Nanobody design against the bacterial thiol-disulfide oxidoreductase DCC

Target sequence: MTYFFIYDGKCNLCVSVVQLLETFDKGDIFRYIPMQDEDSLSRLGVTPKDCEQGMILIDADRPERRWQGSDAAEELGNLLPGGSLFVSAYRALPGMKWTGDRVYEQIRDNRYQLFGQRTDIYHSTYPGDCETCNYPT

Starting nanobody, numbered sequentially along the chain: EVQLQESGGGLVQAGGSLRLSCAASGSLFGIFYMGWYRQAPGKQREVVAVILPLGIALYVDSVKGRFTISRDNAKNTVYLQMNSLKPEDTAVYYCNVNMISEDNPQEWGKGTLVTVSS

Computed backbone of the complex, before any changes:
């Protein structure tokens, strides 16, 4: 099962996350698309405006299944070993999801000020692209 | 700049245990993760385990269930508990810090030798 992970290729934090995933996953589950690659995004039905709401995770086999922002971060956690139990507990505790969503939004909105911006777009060694995919927007 | 000091390496028989420690000092702002890599003679350095800020740990498959990474935030120290050691775990173990920056620099310790005899 392969997922597309759409990330901000000019964000130091976002690239650090992608590089960590590259190290452990080695392209087995995830393929990576910088949000600056508008051609690849358009084939997936993703606009530049969609990317303003946070990271996007798309099930490559069932592209109608997609997650964004803190929900994408949670789904990423579900795919890690032991992560499904952690995410389930996180969602079950009162107030935790709400708090986590607020923290995600603060990081998203301040990511360049907190962690810096890259001069060049980071391109993954495990790029995602679906040249034959045509998704409804 | 981050300075890393490893300890805890040594000689142990197969099936034994060791606990590695890595103390971090200096400028610790911007750390994304801390972890352990290892390099066996004649092989490339490989990841062993990393620990993220909320205590989330990731392991390479060959050590899952045998090694446990942990962090003491008050001491800025990361531990690697190595149980059920095998001769193939013999390597120099390096403490590692990954910094959030455009270069994505990793800071490395000097390494500590772990030898597992059969």
């Amino acid at each position: 099962m392969t997922y597309f992970f759409i990330y901000d290729g000019k964000c130091n934090l976002c690239v650090s996350v992608v590089q960590l995933l590259e190290t452990f996953d080695k392209g087995d589950i995830f393929r990576y698309i910088p949000m600056q690659d508008e051609d690849s995004l358009s084939r997936l039905g993703v606009t530049p405006k969609d990317c303003e709401q946070g990271m996007i995770l798309i099930d490559a086999d069932r592209p109608e299944r997609r997650w964004q922002g803190s929900d994408a971060a949670e789904e990423l956690g579900n795919l890690l070993p032991g992560g499904s139990l952690f995410v389930s507990a996180y969602r079950a505790l009162p107030g935790m999801k709400w708090t986590g969503d607020r923290v995600y939004e603060q990081i998203r909105d301040n990511r360049y000020q907190l962690f810096g911006q890259r001069t060049d777009i980071y391109h993954s060694t495990y790029p995602g692209d679906c040249e034959t995919c045509n998704y409804p927007t | 700049e981050v300075q890393l000091q490893e300890s805890g390496g040594g000689l142990v028989q197969a099936g034994g245990s060791l606990r590695l420690s890595c103390a971090a000092s200096g400028s610790l702002f911007g750390i994304f993760y801390m972890g352990w890599y290892r390099q066996a003679p004649g092989k490339q350095r490989e990841v062993v385990a990393v620990i993220l800020p909320l205590g989330i740990a990731l392991y390479v498959d060959s050590v899952k269930g045998r090694f446990t990474i942990s962090r003491d935030n008050a001491k800025n120290t990361v531990y690697l508990q190595m149980n059920s050691l095998k001769p193939e775990d013999t390597a120099v173990y390096y403490c590692n810090v990954n910094m959030i920056s455009e270069d994505n620099p990793q800071e490395w310790g000097k390494g500590t030798l772990v030898t597992v005899s059969s």

The structures and binding effects described here came from computation rather than measurement, and are best read as plausible estimates.

The first candidate carried F32S, L58F and N98S, which together were predicted to impair binding severely. In the starting nanobody, F32 of CDR1 lay against a target helix at S16, V17 and L20, while L58 of CDR2 covered the target's L20 and F24. N98 of CDR3 only grazed target S16. The candidate could not be placed reliably on the target, so its new contacts were unknown. Removing one hydrophobic side chain and enlarging another may have spoiled the fit around target L20. The starting sequence remained the working design.

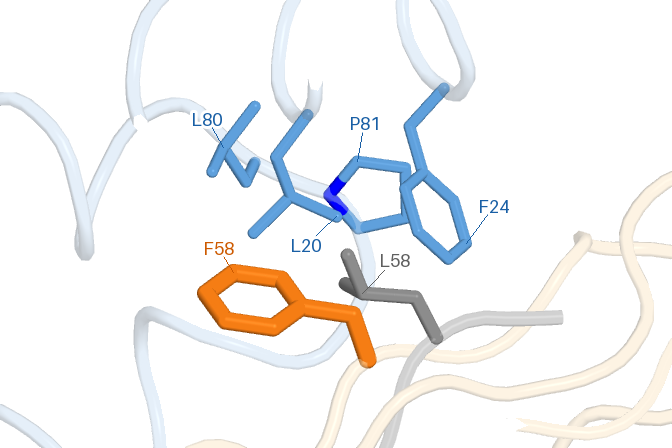
L58F is shown near target L20, F24, L80 and P81, with the old side chain in gray, the new one in orange and the target's residues in blue. Dashes in these pictures mark polar contacts in a single prediction; only those that persist from model to model count as bonds in the text.

The next candidate combined I31V in CDR1 with M99F and S101D in CDR3, and predicted binding was stronger. Position 31 made no lasting contact before or after, position 99 still brushed target S16, and position 101 kept a light touch on target N12 while losing one on R118. The larger changes were in neighboring binder residues. D103 formed a salt bridge with target R118, and N104 gained packing on target V15 and a hydrogen bond to the backbone of N12. E102 meanwhile gave up its packing on target R118 and backbone hydrogen bonds involving N12 and T119. The benefit may have come from a resettling of CDR3, though no single mutation could be credited. This became the working design.

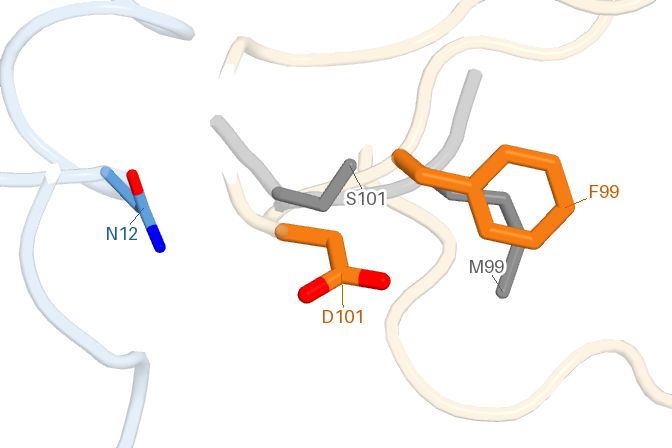
S101D and M99F are shown with target N12.

F32Y, L58I and Y59E came next, with a strongly negative predicted effect. No dependable pose emerged. The first two mutations looked conservative, but tyrosine added a hydroxyl to the ring that had rested on target S16, V17 and L20, and isoleucine moved the branch point of the side chain covering target L20 and F24. Y59E put a charge at a CDR2 position that had skimmed target F24. Any of these could have disturbed a close hydrophobic fit, and all were discarded.

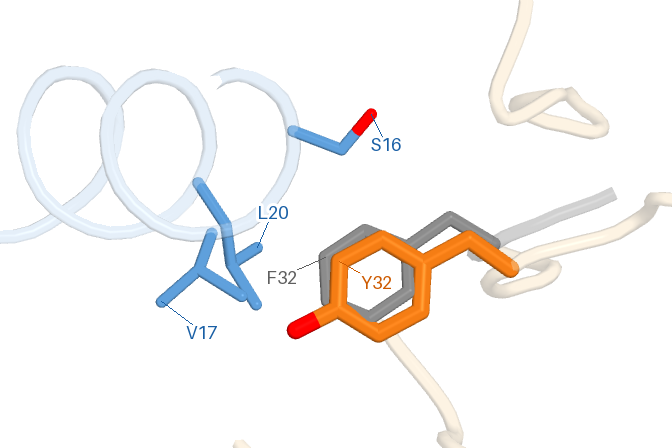
F32Y is shown beside target S16, V17 and L20.

A candidate with Y33D, Y59N and D101E was predicted to diminish binding sharply. Binder Y33, in CDR1, had packed against target L20, whereas Y59 and D101 had only light contact with target F24 and N12, respectively. The model found no convincing arrangement for the complex. Aspartate is costly to bury against a leucine, which made Y33D a plausible cause, although it was not tested alone. The working design was unchanged.

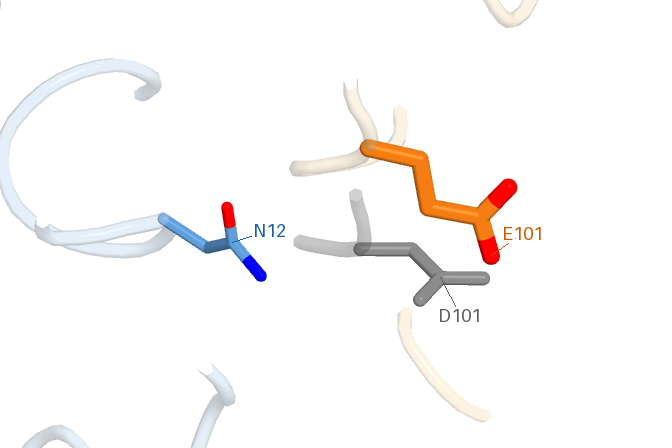
D101E is shown near target N12, with the variant laid onto the working design's pose.

With F32Q and N104Q, predicted binding was much weaker. Glutamine replaced the binder's ring over target S16, V17 and L20 with a flexible polar chain. It also lengthened the amide side chain of binder N104, which had packed on target V15 and Q19 and hydrogen-bonded to S16, R118 and the backbone of N12. Such bonds depend on reach as well as chemistry, so both mutations could have mattered. The candidate had no reliable pose and was set aside.

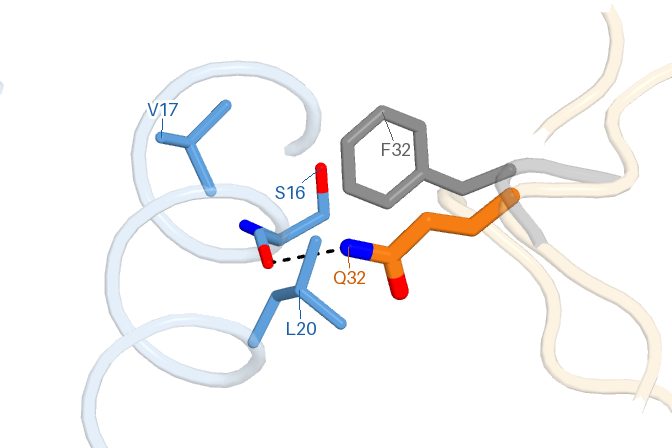
F32Q is shown with target S16, V17 and L20.

F32Q appeared again, with Y59K and I100A, and this combination was predicted to impair binding greatly. Binder I100, in CDR3, had nestled against target N12, L13 and F115, a span that alanine was probably too small to fill. Together with the loss of the F32 ring, that stripped hydrophobic bulk from both CDR1 and CDR3, while Y59K introduced a charge near target F24. The pose was again too uncertain to read, and nothing was carried forward.

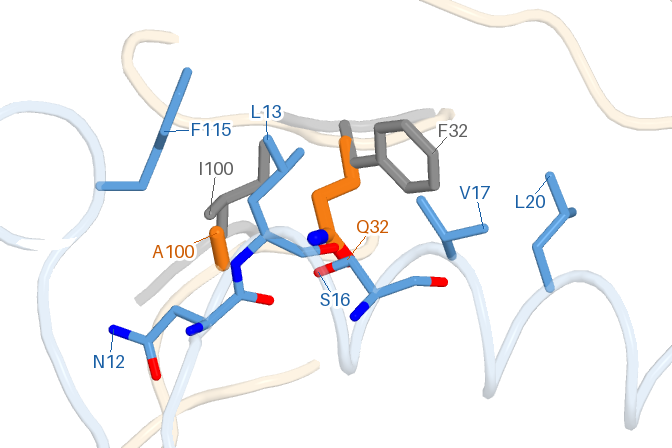
I100A and F32Q are shown with target N12, L13, S16, V17, L20 and F115, with the variant laid onto the working design's pose.

For F32H, V50M and L52W, the predicted effect was heavily negative. In CDR2 of the binder, V50 had contacted target F24 and L52 had contacted target L20. Both replacements were larger and may have crowded that surface, while histidine offered a smaller, more polar ring than F32 to target S16, V17 and L20. With no trustworthy complex to inspect, these explanations stayed tentative, and the working design stood.

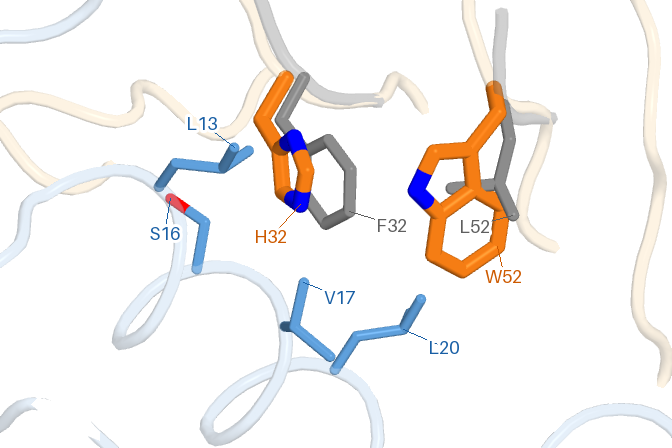
F32H and L52W are shown with target L13, S16, V17 and L20, with the variant laid onto the working design's pose.

The pair F29S and N98K was predicted to improve binding. Position 29, in CDR1, had no persistent target contact with either side chain. At position 98, asparagine had just reached target S16 and Q19, but lysine packed along Q19 and hydrogen-bonded to it, a good use of a long chain with a donor at its tip. Binder E102 regained its packing on target R118 and its bond to the backbone of T119, though it also came near the like charge of D120. Binder D103 lost its salt bridge, and N104 lost its hold on target V15 and the N12 backbone. The lysine contact was the likeliest source of the gain, but a contribution from F29S could not be excluded. Both entered the working design.

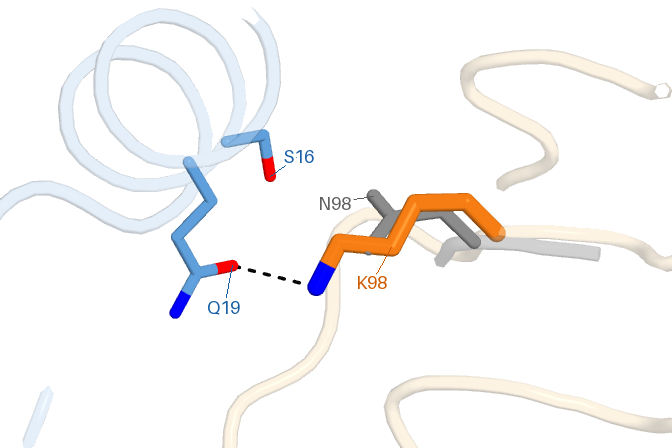
N98K is shown with target S16 and Q19.

Another candidate introduced F32L, Y33F and V50L, and predicted binding was far weaker. These binder positions had contacted target S16, V17, L20 and F24, and all the replacements were hydrophobic. Even so, the complex could not be modelled with confidence. Leucine lacks the flat face of F32 and is bulkier than V50, so the result suggested that this surface needed particular shapes as well as nonpolar character. The mutations were dropped.

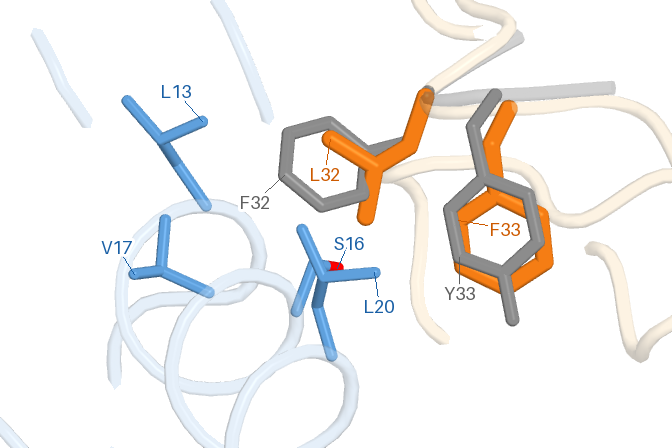
F32L and Y33F are shown with target L13, S16, V17 and L20.

Y33D, L58N and D101Q were together predicted to diminish binding drastically. Binder Y33 and L58 had both covered target L20, with L58 extending to F24, and D101 had only brushed target N12. No credible pose was obtained. Asparagine is close to leucine in size but polar, so pairing it with D33 probably left the target's hydrophobic patch with poor partners. The working design was kept.

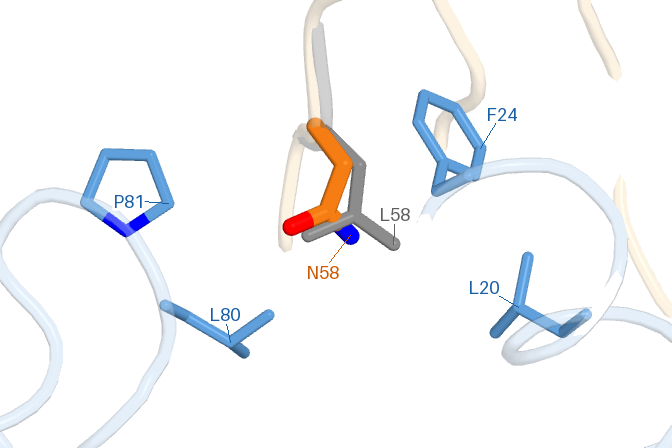
L58N is shown near target L20, F24, L80 and P81, with the variant laid onto the working design's pose.

P53F and A57P in CDR2, along with P105T in CDR3, were predicted to boost binding. None of these positions held a steady contact with the target before or after. Elsewhere in the binder, framework residue Y37 began to pack on target T23, D101 gained a backbone hydrogen bond with target R118, and E102 recovered one with target N12 and was no longer close to D120. Because proline restricts the backbone, removing and adding it may have adjusted how the loops sat, but direct contacts at the mutated sites offered no explanation. All three mutations joined the working design.

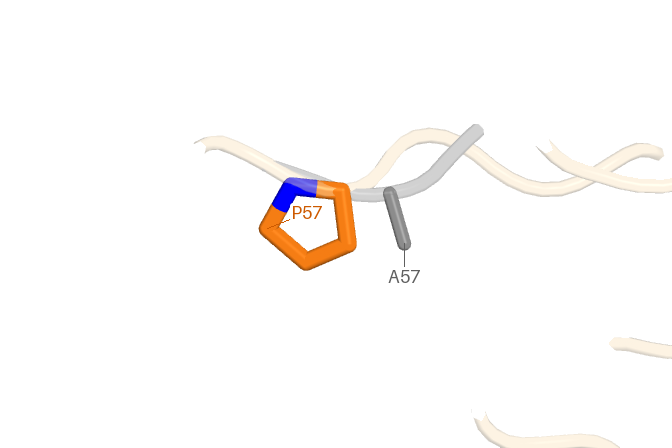
A57P is shown, with no target residue close enough to be drawn.

The candidate bearing I56T, I100L and D101F had weaker predicted binding. In CDR2, I56 had packed against target F86, and the smaller, polar threonine lost that contact. Binder L100 kept target L13 and F115 but no longer packed on N12. F101 reached target F115 but lacked the backbone bond that D101 had made with R118. Binder D103 picked up contacts with target R118 and T119, while E102 lost backbone bonds with N12 and R118 and F32 slipped off V17. The new contacts apparently did not repay these losses, and the candidate was not adopted.

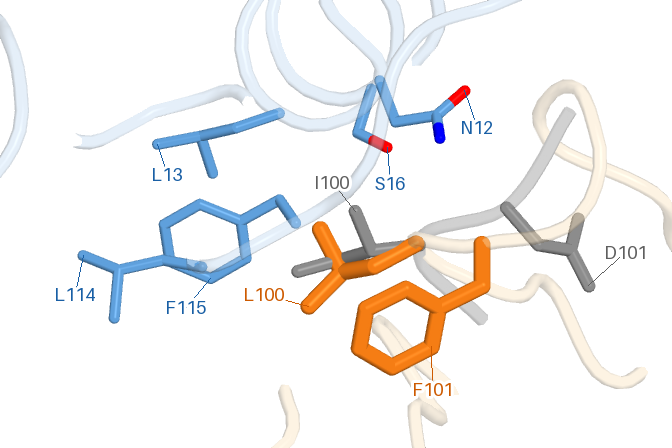
I100L and D101F are shown with target N12, L13, S16, L114 and F115.

Y33F, D101E and N104F had a large negative predicted effect. Binder F33 still packed on target L20, but E101 only grazed target N12 and lost the backbone bond with R118. F104 lay against target V15, Q19 and R118, yet its ring could not replace the hydrogen bonds from N104 to Q19 and R118. Binder E102 also moved back toward the negative charge of target D120. Trading hydrogen bonds for packing seemed to suit this polar part of the site poorly, and the working design was retained.

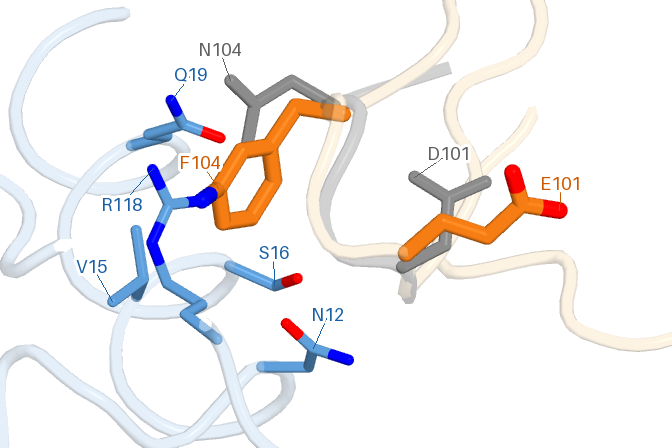
N104F and D101E are shown with target N12, V15, S16, Q19 and R118.

Reversing an earlier change with P57A, alongside K98F and F99G, was predicted to impair binding. Position 57 stayed clear of the target, and position 99 still grazed target S16. Binder F98 packed on target S16 and Q19 as lysine had, but could not hydrogen-bond to Q19. Binder N104 gained packing on target Q19, while E102 lost its backbone bond with N12. The missing bonds may have accounted for the decline, as might looser loops after losing a proline and adding a glycine. These mutations were not kept.

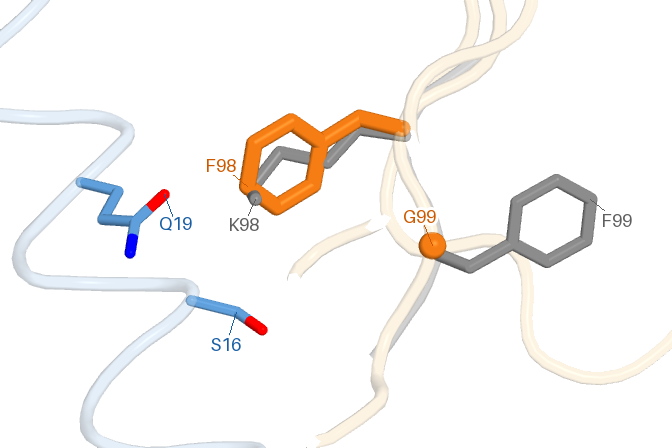
K98F and F99G are shown with target S16 and Q19.

When Y33F was combined with L52F and N104G, predicted binding was weaker. Both new phenylalanines contacted target L20, but binder L58 no longer did, perhaps displaced by the larger residue at 52. Glycine removed the side chain that had bonded to target Q19 and R118, leaving only a faint contact with Q19. Binder D101 also lost its backbone bond with target R118, and E102 its packing on T119. The working design stayed as it was.

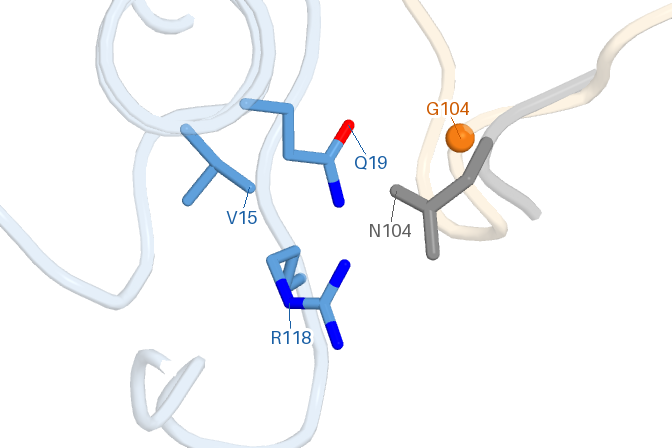
N104G is shown with target V15, Q19 and R118.

F32G, F99P and N104H were predicted to diminish binding markedly. Binder F32 had spanned target L13, S16, V17 and L20, and glycine kept none of those contacts. H104 made no steady contact in place of the bonds to target Q19 and R118, even though histidine can form hydrogen bonds. P99 still brushed target S16, but may have constrained CDR3, where D101 and E102 both lost their backbone bonds with target R118. With hydrophobic and polar contacts lost together, the candidate was passed over.

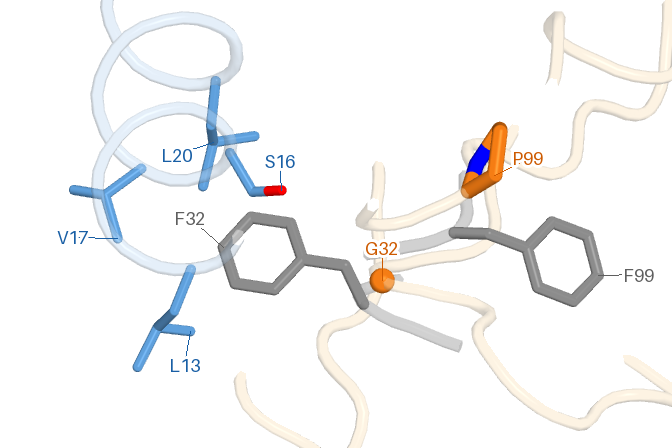
F32G and F99P are shown with target L13, S16, V17 and L20.

For Y33V and L52M, the predicted effect was negative. Both new side chains still packed on target L20, and the losses appeared elsewhere: binder Y37 left target T23, and K98 lost its packing and hydrogen bond with target Q19. The smaller valine or more flexible methionine may have altered how the nanobody sat along the helix. Neither was carried forward.

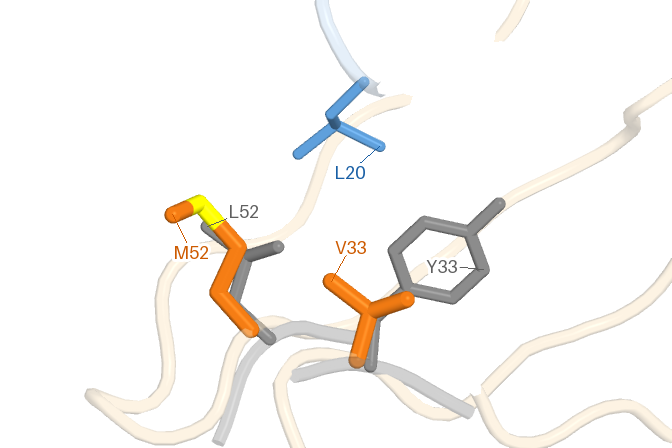
Y33V and L52M are shown with target L20.

The best design overall was the working design that carried F29S, I31V, P53F, A57P, N98K, M99F, S101D and P105T. Its predicted binding was much stronger than that of the starting nanobody, and its interface was modelled with moderate confidence.

Final sequence: EVQLQESGGGLVQAGGSLRLSCAASGSLSGVFYMGWYRQAPGKQREVVAVILFLGIPLYVDSVKGRFTISRDNAKNTVYLQMNSLKPEDTAVYYCNVKFIDEDNTQEWGKGTLVTVSS

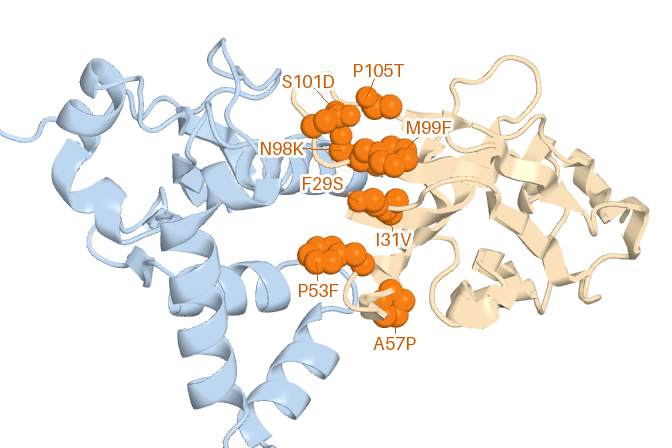
The whole final complex is shown with the target in pale blue, the binder in pale orange and the side chains that differ from the start as orange spheres.

The predictions favored a binder that covered the target's helical surface at L13, V17, L20, T23 and F24 with closely fitted hydrophobic side chains. Binder F32 lay across the helix, Y33, L52 and L58 gathered on target L20, and Y37, V47 and V50 extended the cover over target T23 and F24. Isoleucines at binder 56 and 100 reached target F86 and the N12, L13 and F115 patch, respectively. At the polar edge, the predictions favored hydrogen bonds: lysine at binder 98 for target Q19, asparagine at 104 for target Q19 and R118, and a CDR3 shape that let D101 bond with target R118 and E102 with N12, R118 and T119. The predicted gains all came from mutating positions with little or no initial contact.

The predictions disfavored replacing binder F32 or L58, even conservatively, putting aspartate at 33, enlarging 50 or 52, shrinking 100, and giving up the hydrogen-bonding side chains at 98 and 104. Bringing an acidic residue near target D120 looked undesirable, though one improved candidate tolerated it. Since every candidate carried more than one mutation, these preferences were inferred from combinations and were not established for any position alone.